# Mutations across the sheet of a minibinder for an NTF2 family protein

The binder covers the side of a helix and the neighbouring strands of its target, a nuclear transport factor 2 (NTF2) family protein from Rhodobacterales. It is a 66-residue minibinder that meets this surface with a four-stranded sheet. All structures and binding effects here are predicted by computation, and none is measured at the bench.

Target sequence: MSRAGLLLAFTLLPQLAHAWSEPARGSAERRAMMDALRPHAEWLLDAPVEFVVGELRVQGNSGMAMVSPQRPGGGAINLARTPMVLRDGADPDHMDGTDMQALLTRQGKTWVVVHWAIGATDVWWADPQYCGKWGGVIPEVC

Starting binder sequence: MRRYKYVPVTLEELKELLEKLGIEFTEDDLEEVRKDGYVSLANDDDLPVTIFKESESGFVVAIPVD

Computed backbone of the complex, before any changes:
């Protein structure tokens, strides 16, 4: 009587139960969500910015992104010379790099950023205030 | 990759620009940008704009360019 195989199957499937989906690379929806992030990233980090996507999630009109901004071609962003530091006075020593997380909403066919941070040192999206609208894209913290 | 131009404006110029773009700009939107440093809006043709606070009376609008 072998029950070990059943236990392995249960431990391998936890992520398949989520309600959100990931927009495909190259899709219009993925491009629209990256385009929504770009002005915020360029306002703080200067232009131009492209993104390496770590997480991208959609459920209905709610979205979540976790991305790593970089210069085109994969170049590193020199944080000390960005508007975030020079204009706004951010202290690079109190930042966790330039990684960006965002909560988005779709208005019609247009994605817009509602909440976001660059260089955050905490899991700011874990606040219960976000769960009503974004719980489907951040179920791990809701 | 969508490119943006960044247009510095006064509050009066901001209101005129958004009217020309067909984007509703309410007192609640103005309060949001002053409090949070930004607000994101769109018109009925899915034209997205982002408004950044530069000062109490000065703003910068990110507008898509083709």
């Amino acid at each position: 009587m072998s029950r070990a195989g059943l236990l392995l199957a249960f431990t391998l499937l936890p992520q398949l139960a989520h309600a959100w989906s990931e927009p495909a690379r190259g899709s219009a929806e993925r491009r629209a969500m990256m385009d929504a992030l770009r002005p915020h990233a360029e306002w703080l980090l200067d232009a131009p910015v492209e993104f390496v996507v770590g997480e991208l999630r959609v459920q209905g009109n709610s979205g979540m992104a976790m991305v790593s901004p970089q210069r085109p071609g994969g170049g590193a962003i020199n944080l000390a010379r960005t508007p975030m530091v020079l204009r706004d006075g951010a202290d690079p020593d109190h930042m966790d790099g330039t990684d960006m997380q965002a909560l988005l909403t779709r208005q019609g066919k247009t994605w817009v950023v509602v909440h976001w941070a660059i260089g955050a040192t905490d899991v700011w999206w874990a606040d219960p205030q976000y769960c009503g609208k974004w719980g489907g894209v951040i179920p791990e913290v809701c | 990759m969508r490119r943006y131009k960044y247009v510095p404006v006064t509050l009066e110029e901001l209101k005129e620009l958004l009217e020309k773009l067909g984007i509703e700009f309410t007192e609640d939107d103005l309060e949001e940008v002053r409090k949070d440093g930004y607000v994101s809006l769109a018109n009925d043709d899915d034209l997205p704009v982002t408004i950044f606070k530069e000062s109490e009376s000065g703003f910068v609008v990110a507008i898509p360019v083709d």

Each mutant of the binder is compared with its parent, the best design so far.

## Asp46Gln and Thr50His

With glutamine in place of Asp46 and histidine in place of Thr50, the mutant ranks lower, and the parent stays. Asp46 hydrogen-bonds to the target's Thr110 and Lys109 backbone, whereas the longer glutamine only grazes Thr110. His50 rests against target Pro39, as threonine does. Either mutation could be responsible.

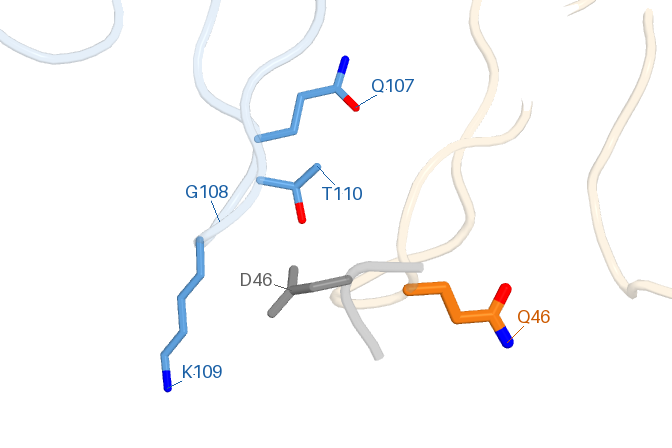
Glutamine (orange) in place of Asp46 (gray), with target Gln107, Lys109 and Thr110 in blue. Throughout, dashed lines are the polar contacts of just the one model drawn; some don't hold up in repeat predictions, and the text doesn't count them.

## Phe52Trp

Tryptophan in place of Phe52 brings a large predicted loss and is dropped. The parent's phenyl ring sits against Pro39, His40 and Trp43 of the target helix, but the mutant cannot be placed reliably on the target. The double ring is plausibly too bulky for this site.

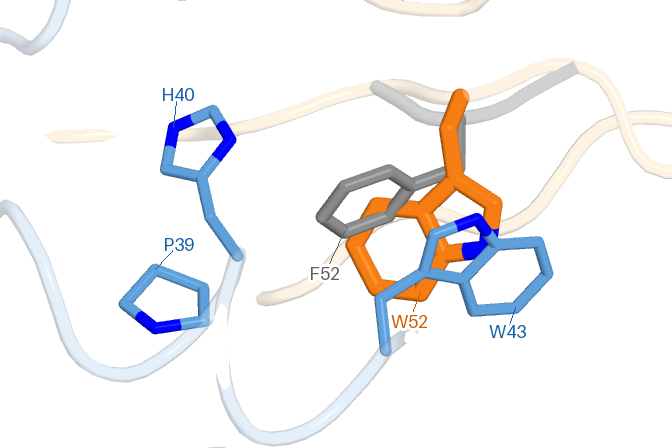
Tryptophan in place of Phe52, laid onto the parent's pose beside target Pro39, His40 and Trp43.

## Tyr4Phe and Pro48Met

Phenylalanine in place of Tyr4, together with methionine in place of Pro48, is expected to help, and this mutant becomes the parent. Position 4 gives up a hydrogen bond to the backbone of target Asp35, while its ring keeps target Pro39 and adds Arg38. Met48 touches target Thr110, as proline does. Methionine generally suits a strand better than proline, although the pair leaves the credit unassigned.

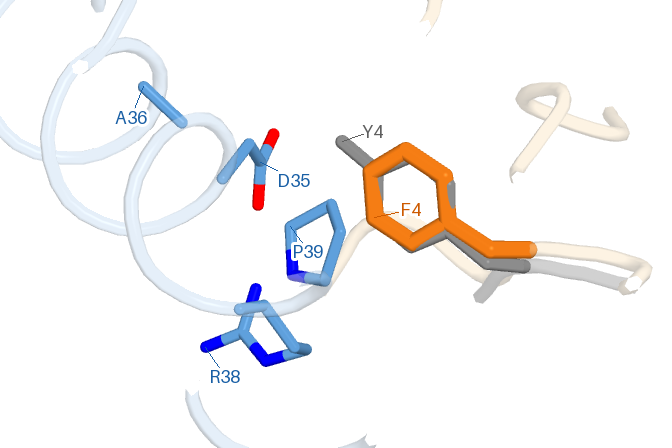
Phenylalanine in place of Tyr4, near target Asp35, Arg38 and Pro39.

## Phe52Met

The modelled interaction gets weaker with methionine in place of Phe52, so phenylalanine stays. Methionine reaches target Trp43 but loses Pro39 and His40. Binder Thr50 and Ala62 pick up contact with Pro39, which apparently cannot make up for a flat ring spanning the helix.

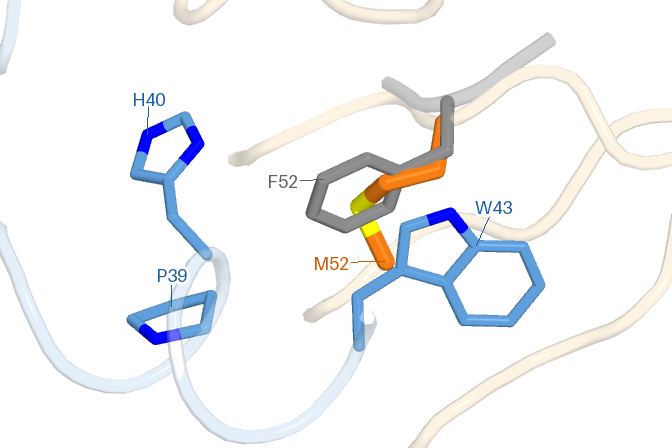
Methionine in place of Phe52, with target Pro39, His40 and Trp43.

## Tyr6Phe

Phenylalanine in place of Tyr6 is expected to hurt and is not kept. From the first strand, tyrosine hydrogen-bonds to target Glu42; phenylalanine instead leans on Glu42 and Trp43. The carboxylate probably favors a hydroxyl donor over a bare ring.

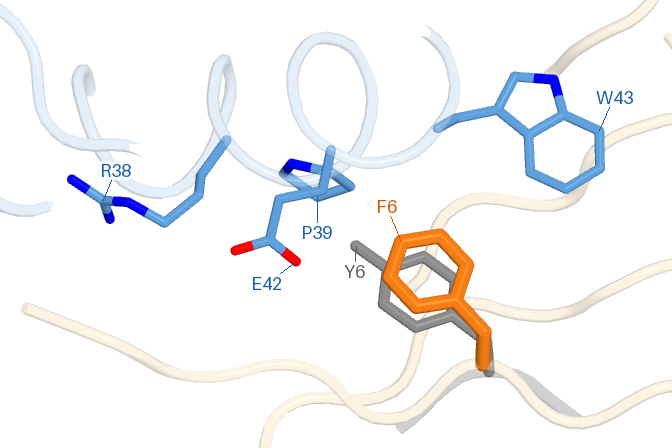
Phenylalanine in place of Tyr6, beside target Glu42 and Trp43.

## Phe4Gly and Phe52Ile

The mutant with glycine in place of Phe4 and isoleucine in place of Phe52 ranks far lower and is set aside. No trustworthy bound arrangement emerges. In the parent, the two rings together cover target Arg38, Pro39, His40 and Trp43. Removing both likely strips away much of that packing, and glycine may also loosen the first strand.

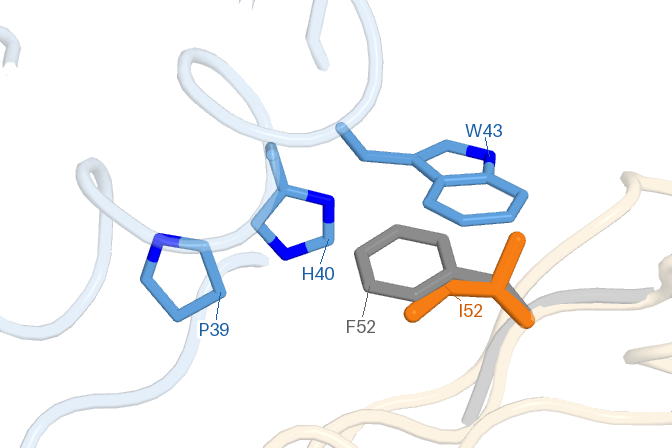
Isoleucine in place of Phe52, superimposed on the parent's pose with target Pro39, His40 and Trp43.

## Val60Met

With methionine in place of Val60, the design is expected to be a much weaker binder, and valine is retained. Val60, on the fourth strand, lies against target Trp43, while the mutant's position on the target is uncertain. There may be room beside that indole for only a compact side chain.

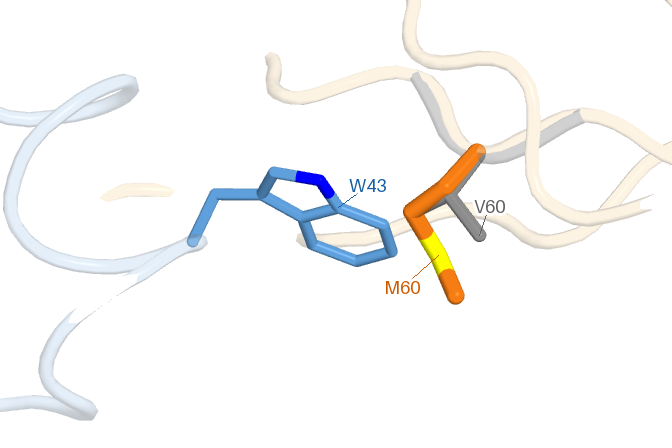
Methionine in place of Val60, laid onto the parent's pose next to target Trp43.

## Tyr38Asn

Asparagine in place of Tyr38 brings a large predicted gain and is carried forward. On the second strand, both side chains touch target His40 and Trp116, but tyrosine hydrogen-bonds to the backbone of target Val114 and asparagine to Trp116. Binder Ala42 also comes against target Thr110, and binder Thr50 and Ala62 against target Pro39. The shorter polar side chain may let the whole sheet settle closer.

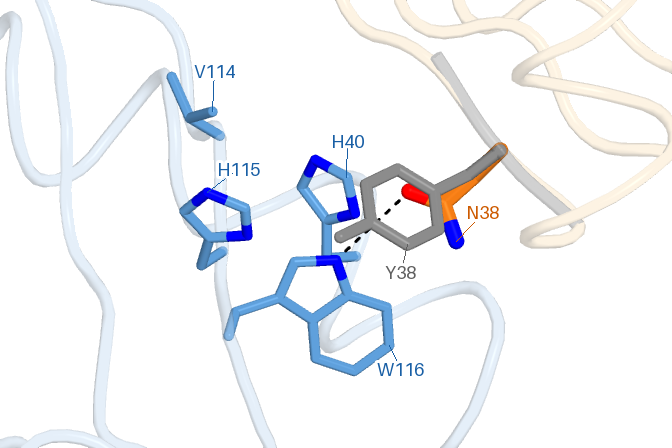
Asparagine in place of Tyr38, with target His40, Val114 and Trp116.

## Tyr6Phe on the Asn38 parent

On this parent, phenylalanine in place of Tyr6 ranks lower, and tyrosine stays. The hydrogen bond to target Glu42 again gives way to packing against Glu42 and Trp43, and binder Ala62 leaves target Pro39. The same result in two backgrounds supports a role for the hydroxyl.

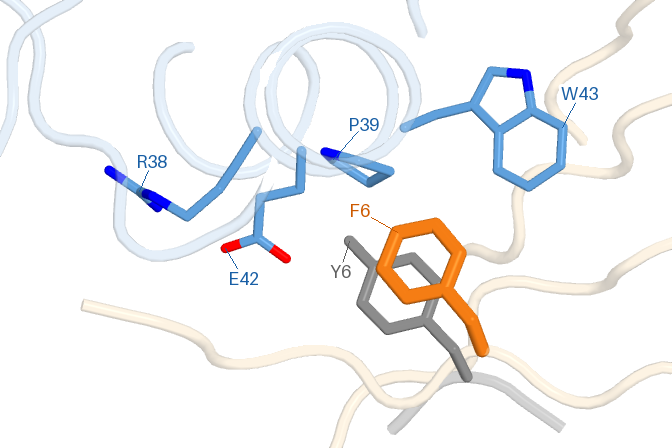
Phenylalanine in place of Tyr6, among target Arg38, Pro39, Glu42 and Trp43.

## Asp46Gly

The modelled interaction gets stronger with glycine in place of Asp46, making this mutant the parent. Aspartate touches target Lys109 and hydrogen-bonds to Thr110, whereas glycine hardly reaches either. Binder Ala42 and Met48 also leave Thr110, while binder Phe4 gains target Asp35. These contacts, mostly losses, do not explain the result.

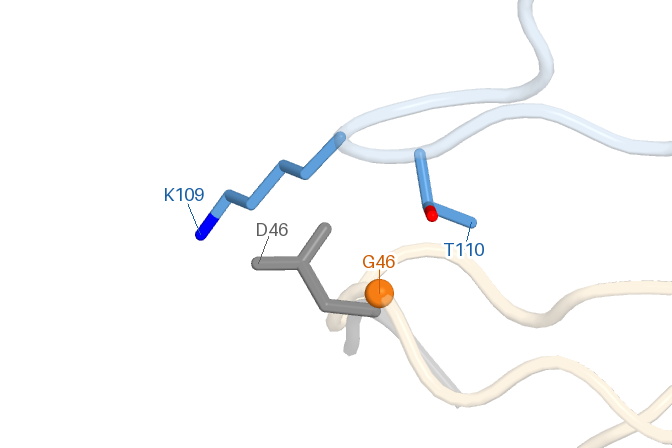
Glycine in place of Asp46, near target Lys109 and Thr110.

## Met48Tyr

Tyrosine in place of Met48 is expected to hurt badly and is dropped. In this parent, methionine lies against target Ala36. Tyrosine instead touches target Asp35 and Thr110 and hydrogen-bonds to the Asp35 backbone, while binder Phe4 loses its own contact with Asp35. Despite the added bond, a rigid ring may fit here less well than a flexible chain.

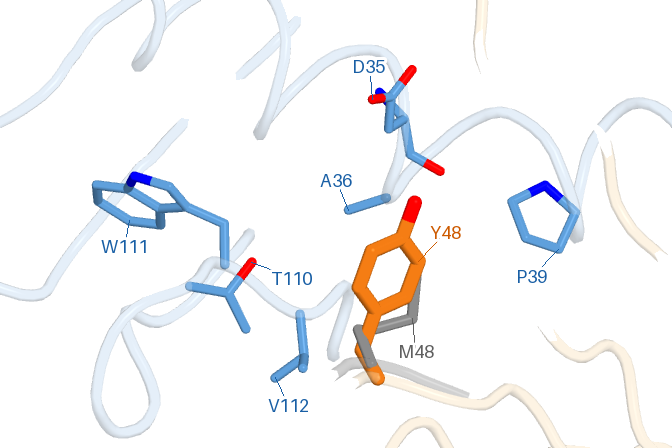
Tyrosine in place of Met48, with target Asp35, Ala36 and Thr110.

## Phe4Tyr and Ser40Val

Tyrosine in place of Phe4 and valine in place of Ser40 give a large predicted loss, and neither is kept. Tyr4 hydrogen-bonds to the backbone of target Asp35. Val40 still touches target Val112 but has no hydroxyl for serine's bond to target His40. Along the same strand, binder Asn38 loses His40 and its bond to target Trp116, and binder Ala42 loses a backbone bond to target Gln107. Disruption of this polar row is a plausible cause.

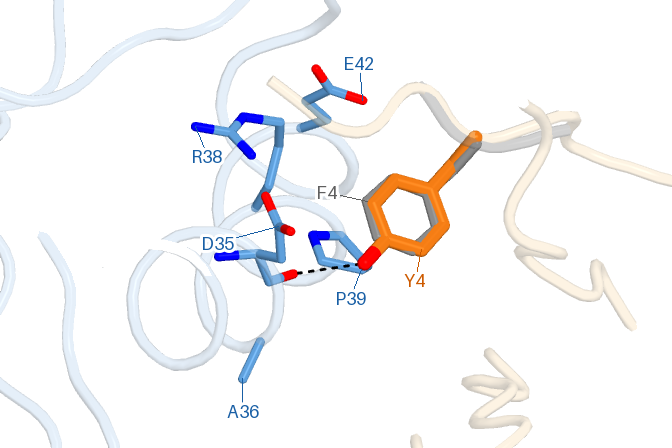
Tyrosine in place of Phe4, near target Asp35, Arg38 and Pro39.

## Phe52Leu

With leucine in place of Phe52, the mutant ranks far lower, leaving the parent unchanged. Like methionine, leucine keeps target Trp43 but misses Pro39 and His40. The binder's hydrogen bonds to target Trp116 and Gln107 also disappear. Hydrophobicity alone seems insufficient at this position.

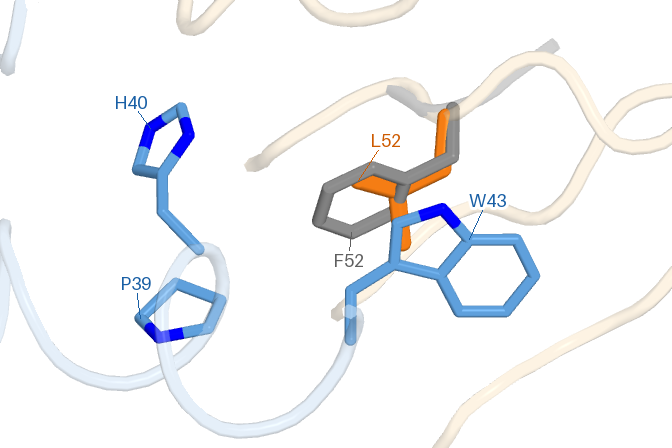
Leucine in place of Phe52, beside target Pro39, His40 and Trp43.

## Met1Lys and Phe4Gln

A mutant carrying lysine in place of Met1 and glutamine in place of Phe4 is expected to be a far weaker binder and is discarded. Met1 touches target Arg38 and Glu50, but lysine keeps only the like-charged Arg38. Gln4 retains target Pro39 and loses Asp35 and Arg38. Both mutations remove nonpolar surface near the helix, and their effects cannot be separated.

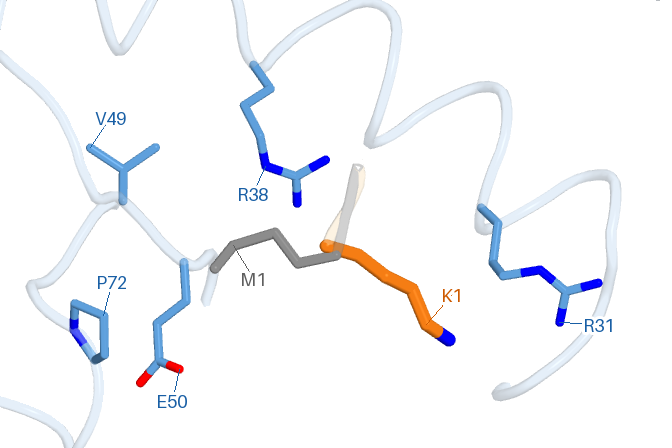
Lysine in place of Met1, with target Arg38, Val49, Glu50 and Pro72.

## Phe52Tyr

Tyrosine in place of Phe52 leaves the modelled interaction about the same, so the parent stays. The ring keeps target Pro39, His40 and Trp43, adding hydrogen bonds to His40 and to the Pro39 and His40 backbones. Losses elsewhere may offset these, including the bonds from binder Ser40 to target His40 and from binder Ala42 to target Gln107.

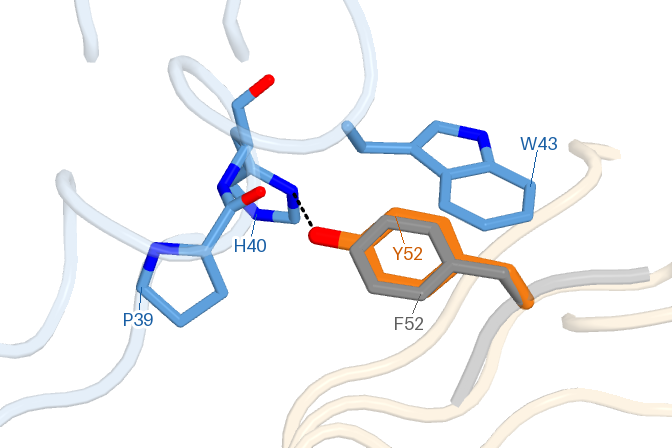
Tyrosine in place of Phe52, with target Pro39, His40 and Trp43.

## Phe4Tyr

On its own, tyrosine in place of Phe4 ranks about level with the parent, which is retained. Tyrosine keeps target Pro39 and trades packing against Asp35 and Arg38 for a bond to the Asp35 backbone. The backbone of binder Arg2 also bonds to Asp35. This even trade points to Val40 as the likely problem in the earlier pair. It also hints, from a different background, that Met48 matters more than Phe4 in their shared predicted gain.

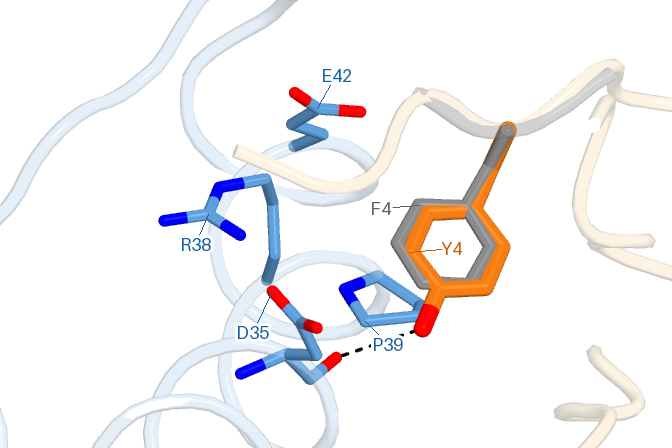
Tyrosine in place of Phe4, among target Asp35, Arg38, Pro39 and Glu42.

## The final design

The best design overall carries phenylalanine in place of Tyr4, asparagine in place of Tyr38, glycine in place of Asp46 and methionine in place of Pro48. It ranks far higher than the start, and its interface is predicted with confidence.

Final binder sequence: MRRFKYVPVTLEELKELLEKLGIEFTEDDLEEVRKDGNVSLANDDGLMVTIFKESESGFVVAIPVD

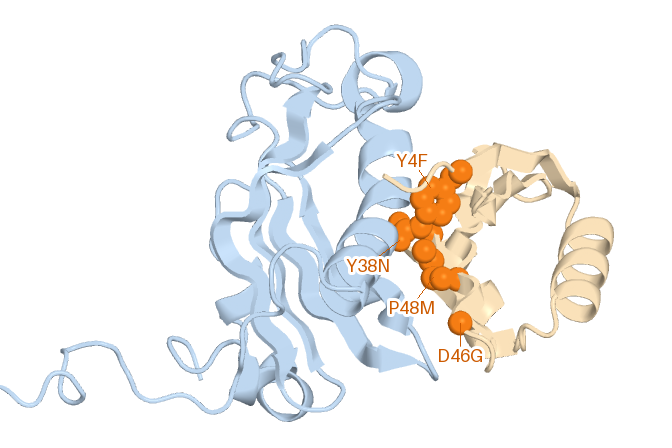
The final complex, with the target pale blue, the binder pale orange and the side chains that differ from the start as orange spheres.

## What this target wants from a binder

The predictions favor close-fitting nonpolar cover over the target helix. Binder position 52 does best with a single aromatic ring, phenylalanine or tyrosine, spanning target Pro39, His40 and Trp43; leucine, methionine and tryptophan all fare worse. Either ring also serves at position 4, whereas position 6 prefers tyrosine, whose hydroxyl meets target Glu42. Compact valine is favored over methionine at 60, and flexible methionine over tyrosine at 48.

On the second strand, the predictions favor short polar side chains: asparagine at 38 for target Trp116 and, by inference, serine at 40 for target His40. Position 46 ranks higher with no side chain at all. Making positions 1 and 4 polar together is best avoided, as is adding bulk just to gain a hydrogen bond, since a new bond here often comes with lost contacts elsewhere on the sheet.